# Fitting a nanobody to an acidic surface around a tryptophan

A surface that mixes charged and greasy groups poses a chemical problem: a binder must cover the nonpolar parts without stranding the charges away from water. The site studied here, on a DUF6455 domain-containing protein from Paracoccaceae, set a loop tryptophan among helices bearing glutamates. The structures were modeled rather than measured, so every effect on binding is a prediction.

Target sequence: MMGYVEAPKAWGLTRGMGRVVGVNLTDAVVEGWLTRGELADLVDRCQACGRSEDCTRWLAHVVRAEALPAFCPNKAGIESLVAR

Starting nanobody: EVQLVESGGGLVQPGGSLRLSCAASGRTSSTYVMGWYRQAPGKGRELVAGIRSDDGHTGYADSVKGRFTISRDNAKNTLYLQMNSLRPEDTAVYYCAFNVGKWFEKRPSAVDYWGQGTLVTVSS

Predicted complex (target, then binder):
Amino acid sequence: MMGYVEAPKAWGLTRGMGRVVGVNLTDAVVEGWLTRGELADLVDRCQACGRSEDCTRWLAHVVRAEALPAFCPNKAGIESLVAR
Amino acid sequence: EVQLVESGGGLVQPGGSLRLSCAASGRTSSTYVMGWYRQAPGKGRELVAGIRSDDGHTGYADSVKGRFTISRDNAKNTLYLQMNSLRPEDTAVYYCAFNVGKWFEKRPSAVDYWGQGTLVTVSS
Repeated sequence: MMGYVEAPKAWGLTRGMGRVVGVNLTDAVVEGWLTRGELADLVDRCQACGRSEDCTRWLAHVVRAEALPAFCPNKAGIESLVAR
Repeated sequence: EVQLVESGGGLVQPGGSLRLSCAASGRTSSTYVMGWYRQAPGKGRELVAGIRSDDGHTGYADSVKGRFTISRDNAKNTLYLQMNSLRPEDTAVYYCAFNVGKWFEKRPSAVDYWGQGTLVTVSS
């Protein structure tokens, strides 16, 4: 909890990447597809990512996508939760 | 290298119960997930319940939560799905699935190993 509370930008970007591919990370935790620890890990990876400006710019121009950009360290984890 | 054999499907009335089994054999990774998917007529395969090998963590689709229970007998290498309060919309072919790694995989195209499926029909 402390990790992503202390990283509101990283949390916002992580949620945004999920939203664009149709994944609600909070619902995934409630349903059990993602643990709270795994959600914290996603946020931590995003916080350590050197590409936050690229991520922000991409999210500003993309409403919906079938896949996350290759630079995203959370691509594999988030895409596993896509229901199609 | 991993083989999955489902059993336990059949015809049941609404409100009834069934227990599905999936016997797993072959070489397994130390970290994997197993799950039950279902495919109703005219629909794609949907992940219904999953369980992780390392900590036993489980997940359920919202449509079955509270009615279905996934479990695993490690000694028998067998995965179970207890289905209670069955509804006509639960009618589907149910598939056992095995994925190497820690992620529950909701995309059927990314599943590593499938069983052949067992039919569950819920009808009066």

Numbering is sequential along each chain, not by an antibody scheme. The starting nanobody engaged the site through CDR2, CDR3 and framework residues L47, Y60 and K65. Each mutant was compared with the parent, the best design up to that point. Mutations are always in the nanobody, and the residues they contacted are the target's.

## V33S

The nanobody's V33, in CDR1, had no steady target contact. Serine left predicted binding essentially unchanged, and the parent was kept. It made no steady contact either, which probably explains the tolerance.

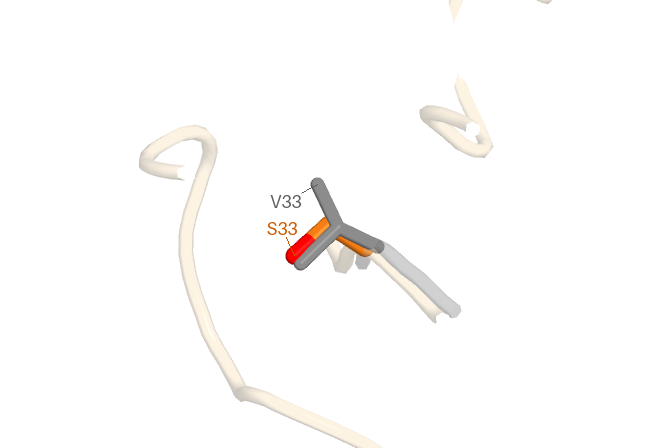
V33S, with no target residue near enough to draw; close-ups show old side chains in gray, new ones in orange and target residues in blue. Each close-up shows one of several predicted models, with close polar atoms joined by dashes; only those that persist from model to model count as bonds in the text.

## R52N, G59S and K102H

In CDR2, R52 formed a salt bridge with target E38 and G59 grazed E31, G32 and W33. In CDR3, K102 brushed E38. Predicted binding was greatly reduced. The mutant had no reliable pose, so its contacts were unknown, but removing positive charge beside E38 was a plausible cause.

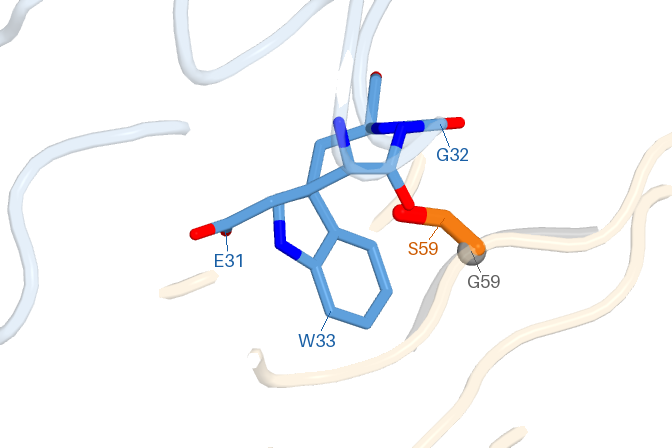
G59S, overlaid on the parent's pose, beside target E31, G32 and W33.

## T58I, G59A and W103R

T58 in CDR2 barely reached target G32, and G59 skimmed E31 to W33. W103 in CDR3 lay against L34, E38, G77 and S80. The calculation favored this mutant, which became the parent.

I58 had no steady contact, A59 packed against G32 and W33, and R103 retained G77 and S80. K65 lost its hydrogen bond to the target's V30 backbone. Arginine may have suited the acidic surroundings, although this mutant could not apportion the credit.

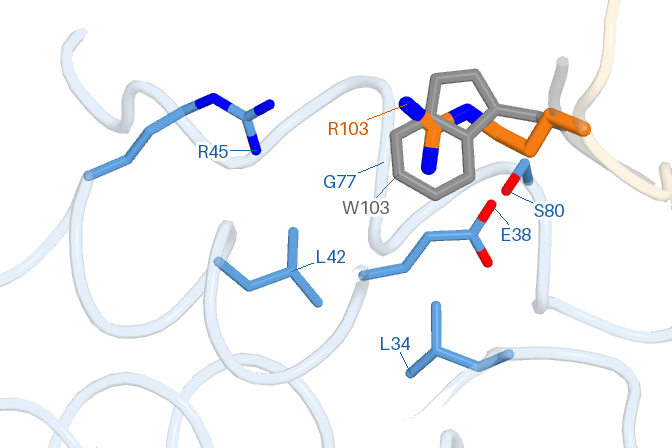
W103R among target L34, E38, L42, R45, G77 and S80.

## R107I

R107 in CDR3 held target E79 by a salt bridge and a hydrogen bond to its backbone, and packed against E79 and V82. Isoleucine alone was predicted to be very harmful. No dependable pose remained, probably because a hydrocarbon side chain can neither pair with a carboxylate nor donate hydrogen bonds.

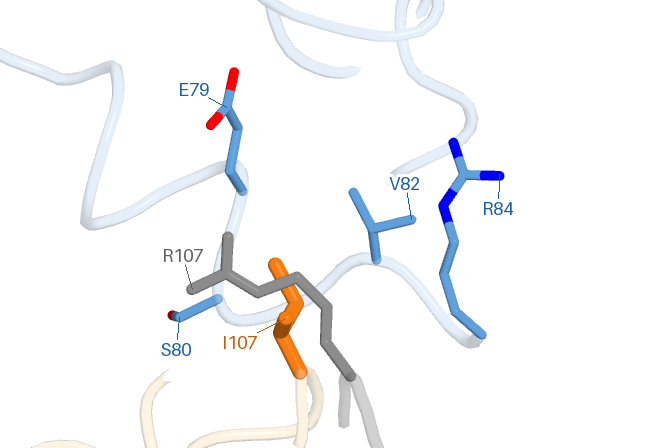
R107I near target E79, S80, V82 and R84.

## F104Y, R107K and P108L

Within CDR3, F104 rested on target W33, R107 gripped E79, and P108 grazed R84. Predicted binding was sharply reduced, and the pose became uncertain. Lysine kept the charge but may have lacked arginine's reach and hydrogen-bonding geometry. The added hydroxyl or the loss of proline's rigidity could also have been responsible.

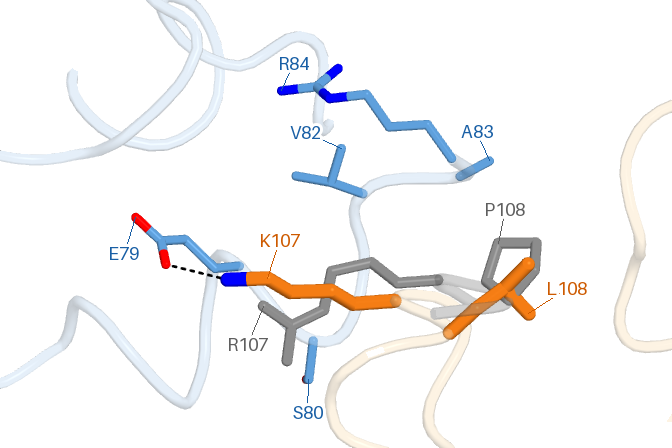
R107K and P108L beside target E79, S80, V82, A83 and R84.

## R52Y, A59V and R103L

R52 paired with target E38, A59 lay against G32 and W33, and R103 against G77 and S80. The calculation strongly disfavored the mutant and gave it no clear pose. Losing positive charges likely hurt, and branched valine may have crowded the target loop.

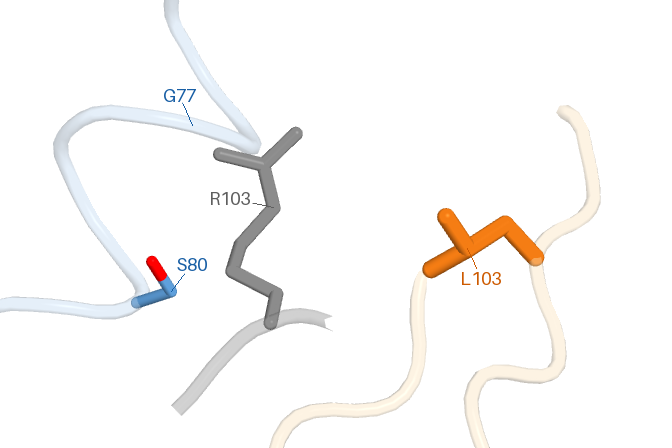
R103L, overlaid on the parent's pose, near target G77 and S80.

## F104I, E105T and R107Y

These CDR3 residues touched target W33, S80 and E79, respectively. Together the mutations were predicted to be highly harmful. The model could not place the mutant reliably, perhaps because both the aromatic partner for W33 and the charged partner for E79 were gone.

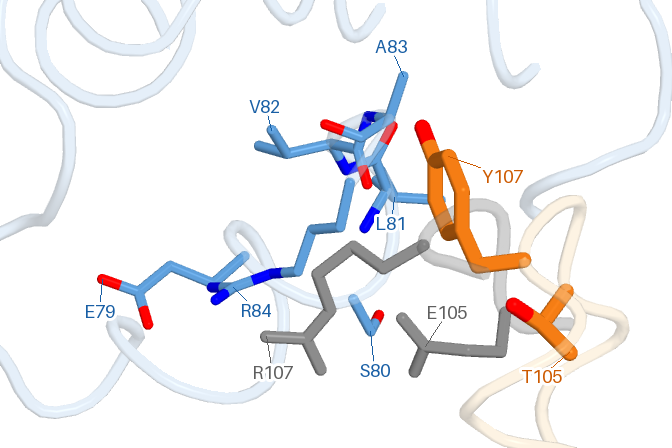
R107Y and E105T along target E79 to R84.

## G50L, R103Y and K106S

G50 in CDR2 grazed target W33, and R103 touched G77 and S80. K106 in CDR3 packed against W33 and L81, paired with E31, and hydrogen-bonded to S80 backbone to backbone. Predicted binding was much reduced, with no settled pose. Among several possible causes, serine lacked the long carbon chain with which lysine covered W33 and L81.

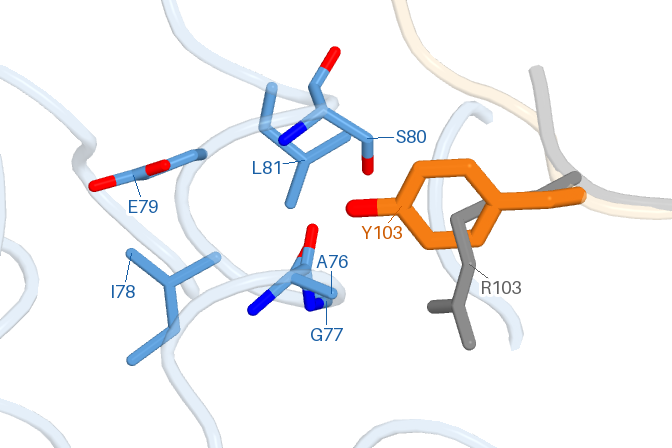
R103Y, overlaid on the parent's pose, beside target A76 to L81.

## A59G

A59 pressed its methyl group against target G32 and W33. Returning to glycine improved predicted binding, and this mutant became the parent. G59 touched the loop only lightly, while K65 regained its hydrogen bond to V30. Even a methyl had apparently held the neighboring framework slightly away. The earlier gain thus seemed to belong to the mutations still carried, T58I and W103R.

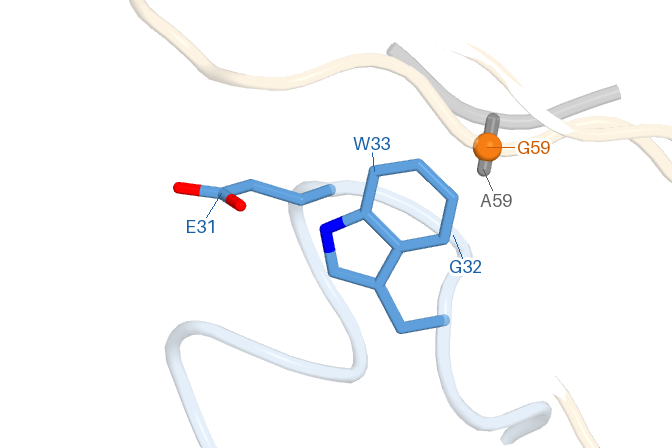
A59G facing target E31, G32 and W33.

## R103Y

In this parent, R103 lay against target A76, G77 and S80. Tyrosine was strongly disfavored by the calculation. Yet it touched the same residues, and the nanobody's D62 gained contact with E31, so the contacts did not explain the loss. Arginine's charge or flexibility may have mattered more than the surface it covered.

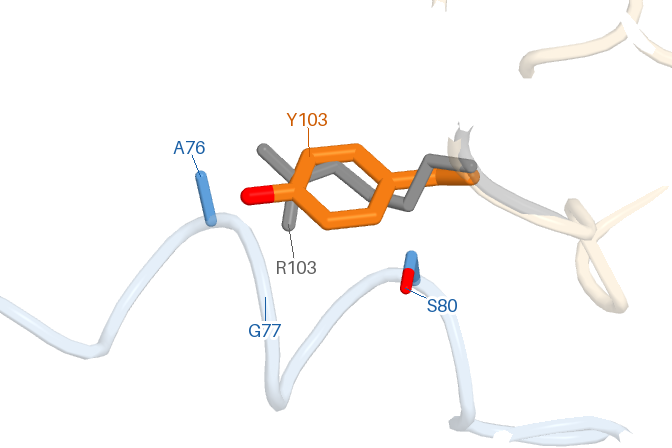
R103Y against target A76, G77 and S80.

## V100P

V100 in CDR3 made no lasting target contact. Proline was predicted to be harmless but no help, so the parent stayed. P100 also stood clear of the target, and the loop apparently accepted its restricted backbone.

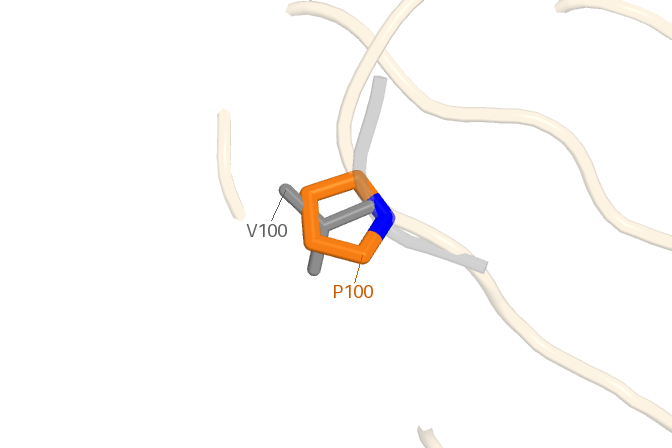
V100P, with no target residue close enough to draw.

## F104Y, E105L and K106G

F104 and E105 contacted target S80, and F104 also lay on W33. K106 touched W33, L81 and A83, paired with E31 and bonded to the S80 backbone. Predicted binding fell steeply, and no trustworthy pose emerged. Glycine removed lysine's packing and may have loosened the loop, though its effect was not isolated.

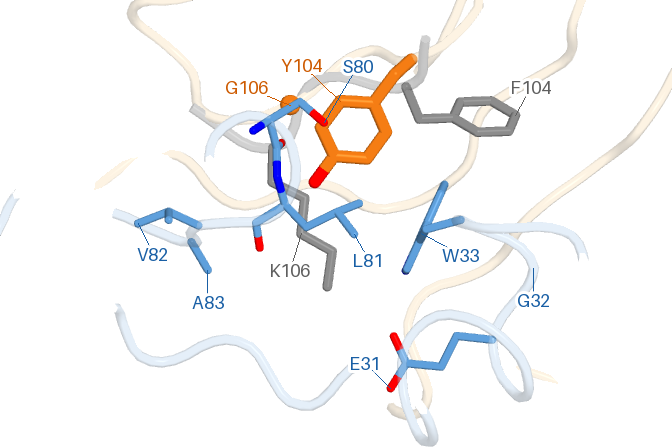
F104Y and K106G, overlaid on the parent's pose, between target E31 to W33 and S80 to A83.

## E105N, R107H and P108Q

E105 rested on target S80, R107 bridged to E79, and P108 brushed R84. This combination was predicted to be severely harmful, leaving the pose unresolved. Histidine, shorter than arginine and mostly neutral, was probably a poor partner for E79.

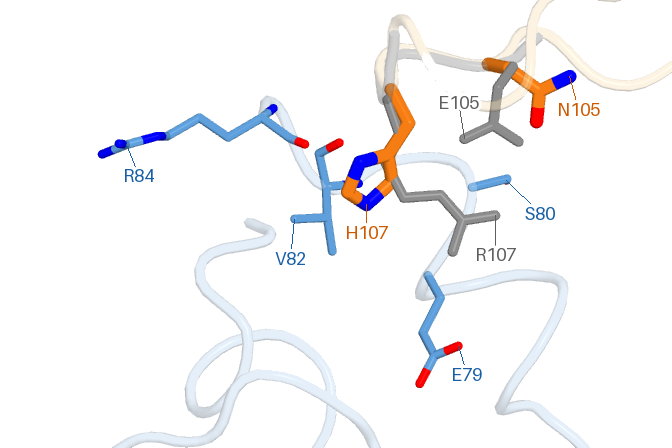
R107H and E105N near target E79, S80, V82 and R84.

## V33S, D54S and D112K

V33 in CDR1, D54 in CDR2 and D112 in CDR3 all lacked steady target contacts. Predicted binding was improved, and all three mutations passed into the new parent.

The new residues made no steady contacts either. Elsewhere, H57 gained packing against target G32, while R103 lost S80 and K106 lost its salt bridge with E31. These shifts offered no clear explanation, but a more positive nanobody might better complement the acidic site. V33S had been neutral in the starting design, which pointed tentatively to the aspartate replacements.

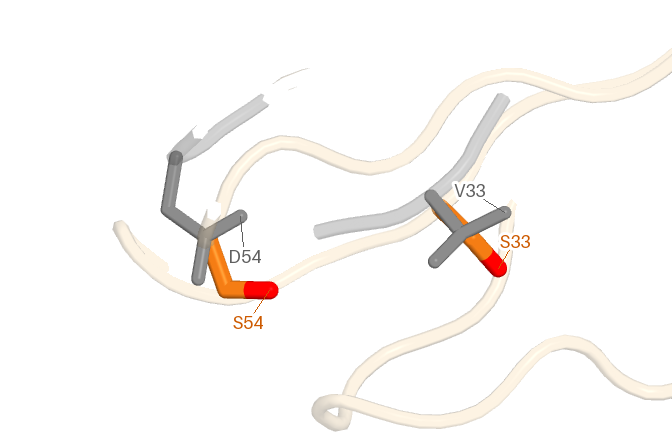
V33S and D54S, with no target residue near enough to draw.

## G50D, R52L and K106R

G50 skimmed target W33, R52 paired with E38, and K106 lay against W33, L81 and A83. The calculation heavily disfavored this mutant and found no convincing pose. It lost the partner for E38 and put a carboxylate near W33, either of which could have masked the effect of K106R.

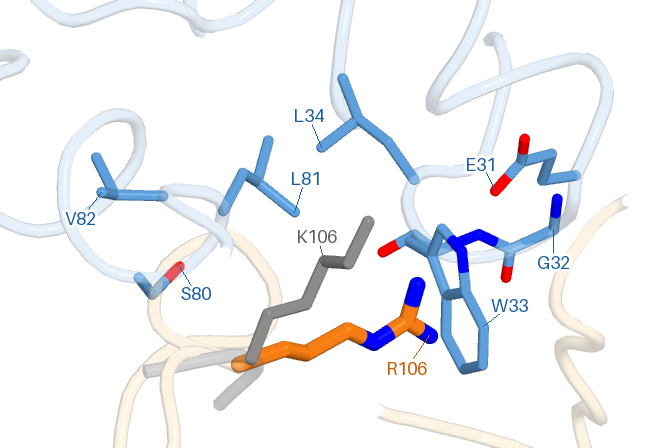
K106R, overlaid on the parent's pose, between target E31 to L34 and S80 to V82.

## R52H, I58N and F104G

R52 bridged to target E38, I58 grazed E31 and G32, and F104 covered part of W33. Predicted binding was greatly reduced. With the pose uncertain, the likeliest causes were a weakened charge pair and the missing phenyl ring.

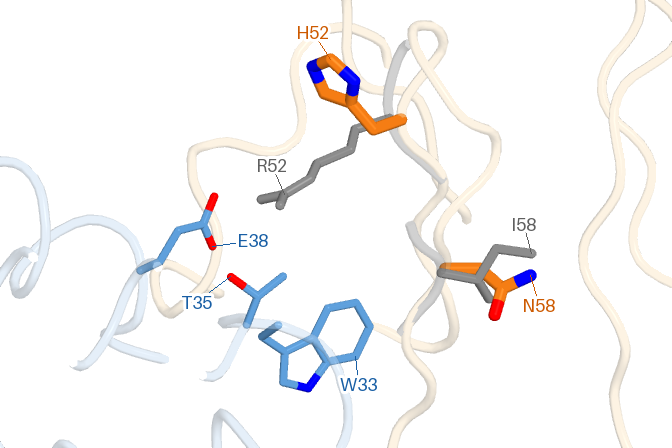
R52H and I58N, overlaid on the parent's pose, near target W33, T35 and E38.

## G50Y, R52T and R103W

G50 barely met target W33, R52 held E38, and R103 lay against A76 and G77. These mutations were predicted to be very harmful and gave no reliable pose. Tryptophan at 103 had permitted a pose in the starting design, so suspicion fell more on the lost salt bridge and the bulk at 50.

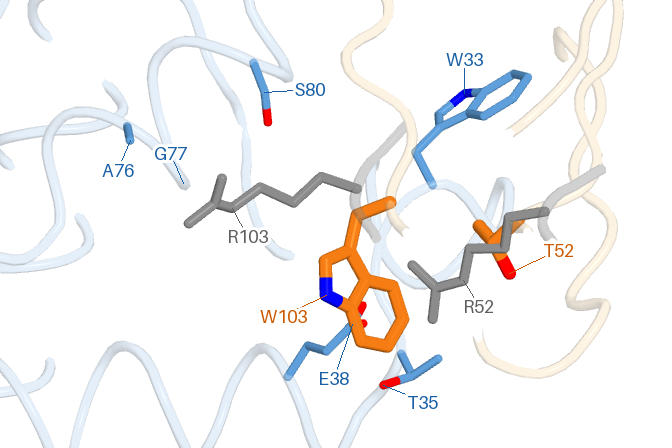
R103W and R52T, overlaid on the parent's pose, near target W33, T35, E38, A76, G77 and S80.

## D55N, G59H and F104N

D55 in CDR2 brushed target T35, G59 skimmed E31 to W33, and F104 rested on W33. The mutant was strongly disfavored by the calculation and could not be placed with confidence. Histidine probably crowded a spot where even alanine had been costly, and asparagine offered W33 little nonpolar surface.

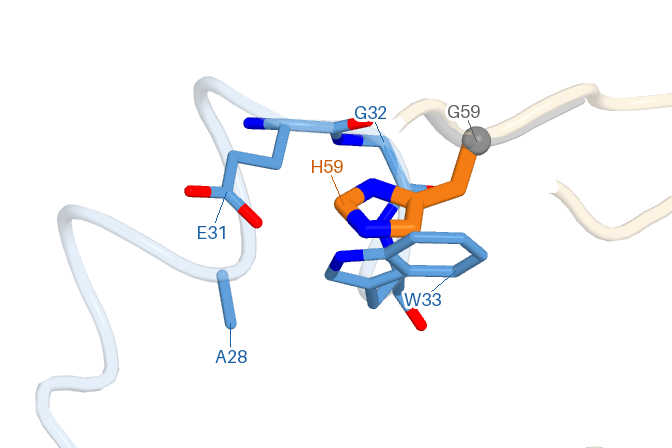
G59H, overlaid on the parent's pose, beside target A28, E31, G32 and W33.

## G50D, I58L and R107S

G50 grazed target W33, and I58 grazed E31 and G32. R107 held E79 and bonded to V82 backbone to backbone. Predicted binding was again far reduced, with no dependable pose. Serine was presumably too short and uncharged to hold E79, and aspartate beside W33 may have added to the cost.

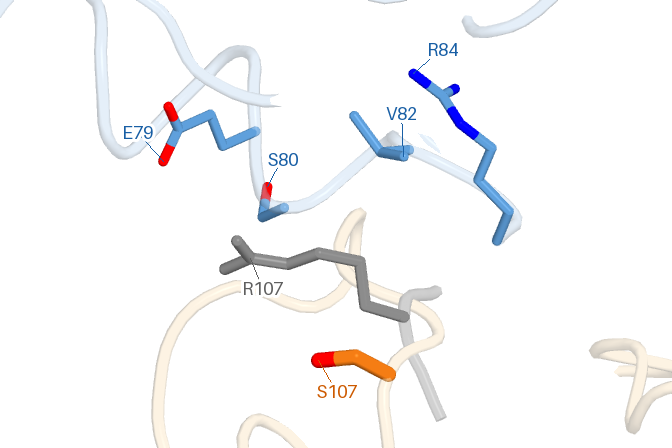
R107S, overlaid on the parent's pose, near target E79, S80, V82 and R84.

## What the target wants from a binder

The best design carried V33S, D54S, T58I, W103R and D112K. Its predicted binding was much improved over the start, and its interface was modeled with confidence.

Final nanobody: EVQLVESGGGLVQPGGSLRLSCAASGRTSSTYSMGWYRQAPGKGRELVAGIRSSDGHIGYADSVKGRFTISRDNAKNTLYLQMNSLRPEDTAVYYCAFNVGKRFEKRPSAVKYWGQGTLVTVSS

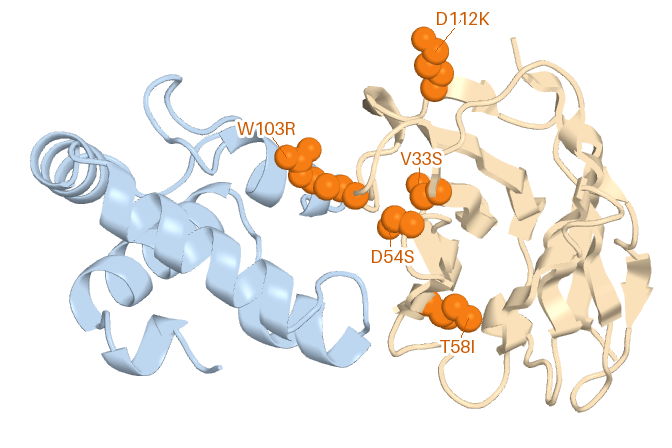
The final complex, with the target in pale blue, the nanobody in pale orange and side chains that differ from the start as orange spheres.

The predictions favor arginines facing the target's glutamates: R107 for E79 and R52 for E38. Every mutant lacking either fared far worse, though only R107 was tested alone. Against the target's A76 and G77, they favor arginine over tyrosine at 103. A more positive charge outside the contact surface may also help.

Around the target's W33, the models favor nonpolar cover from L47, F104 and the carbon chain of K106, with glycine at 59 and probably at 50. These small residues appear to leave room for H57, Y60 and K65 to hydrogen-bond to the target backbone from V30 to G32, while K106 and R107 bond to it at S80 and V82. The evidence for 50, 104 and 106 came only from combined mutations. On these predictions, a designer should avoid adding bulk against the W33 loop, stripping away its nonpolar cover, or leaving E38 and E79 without their arginines.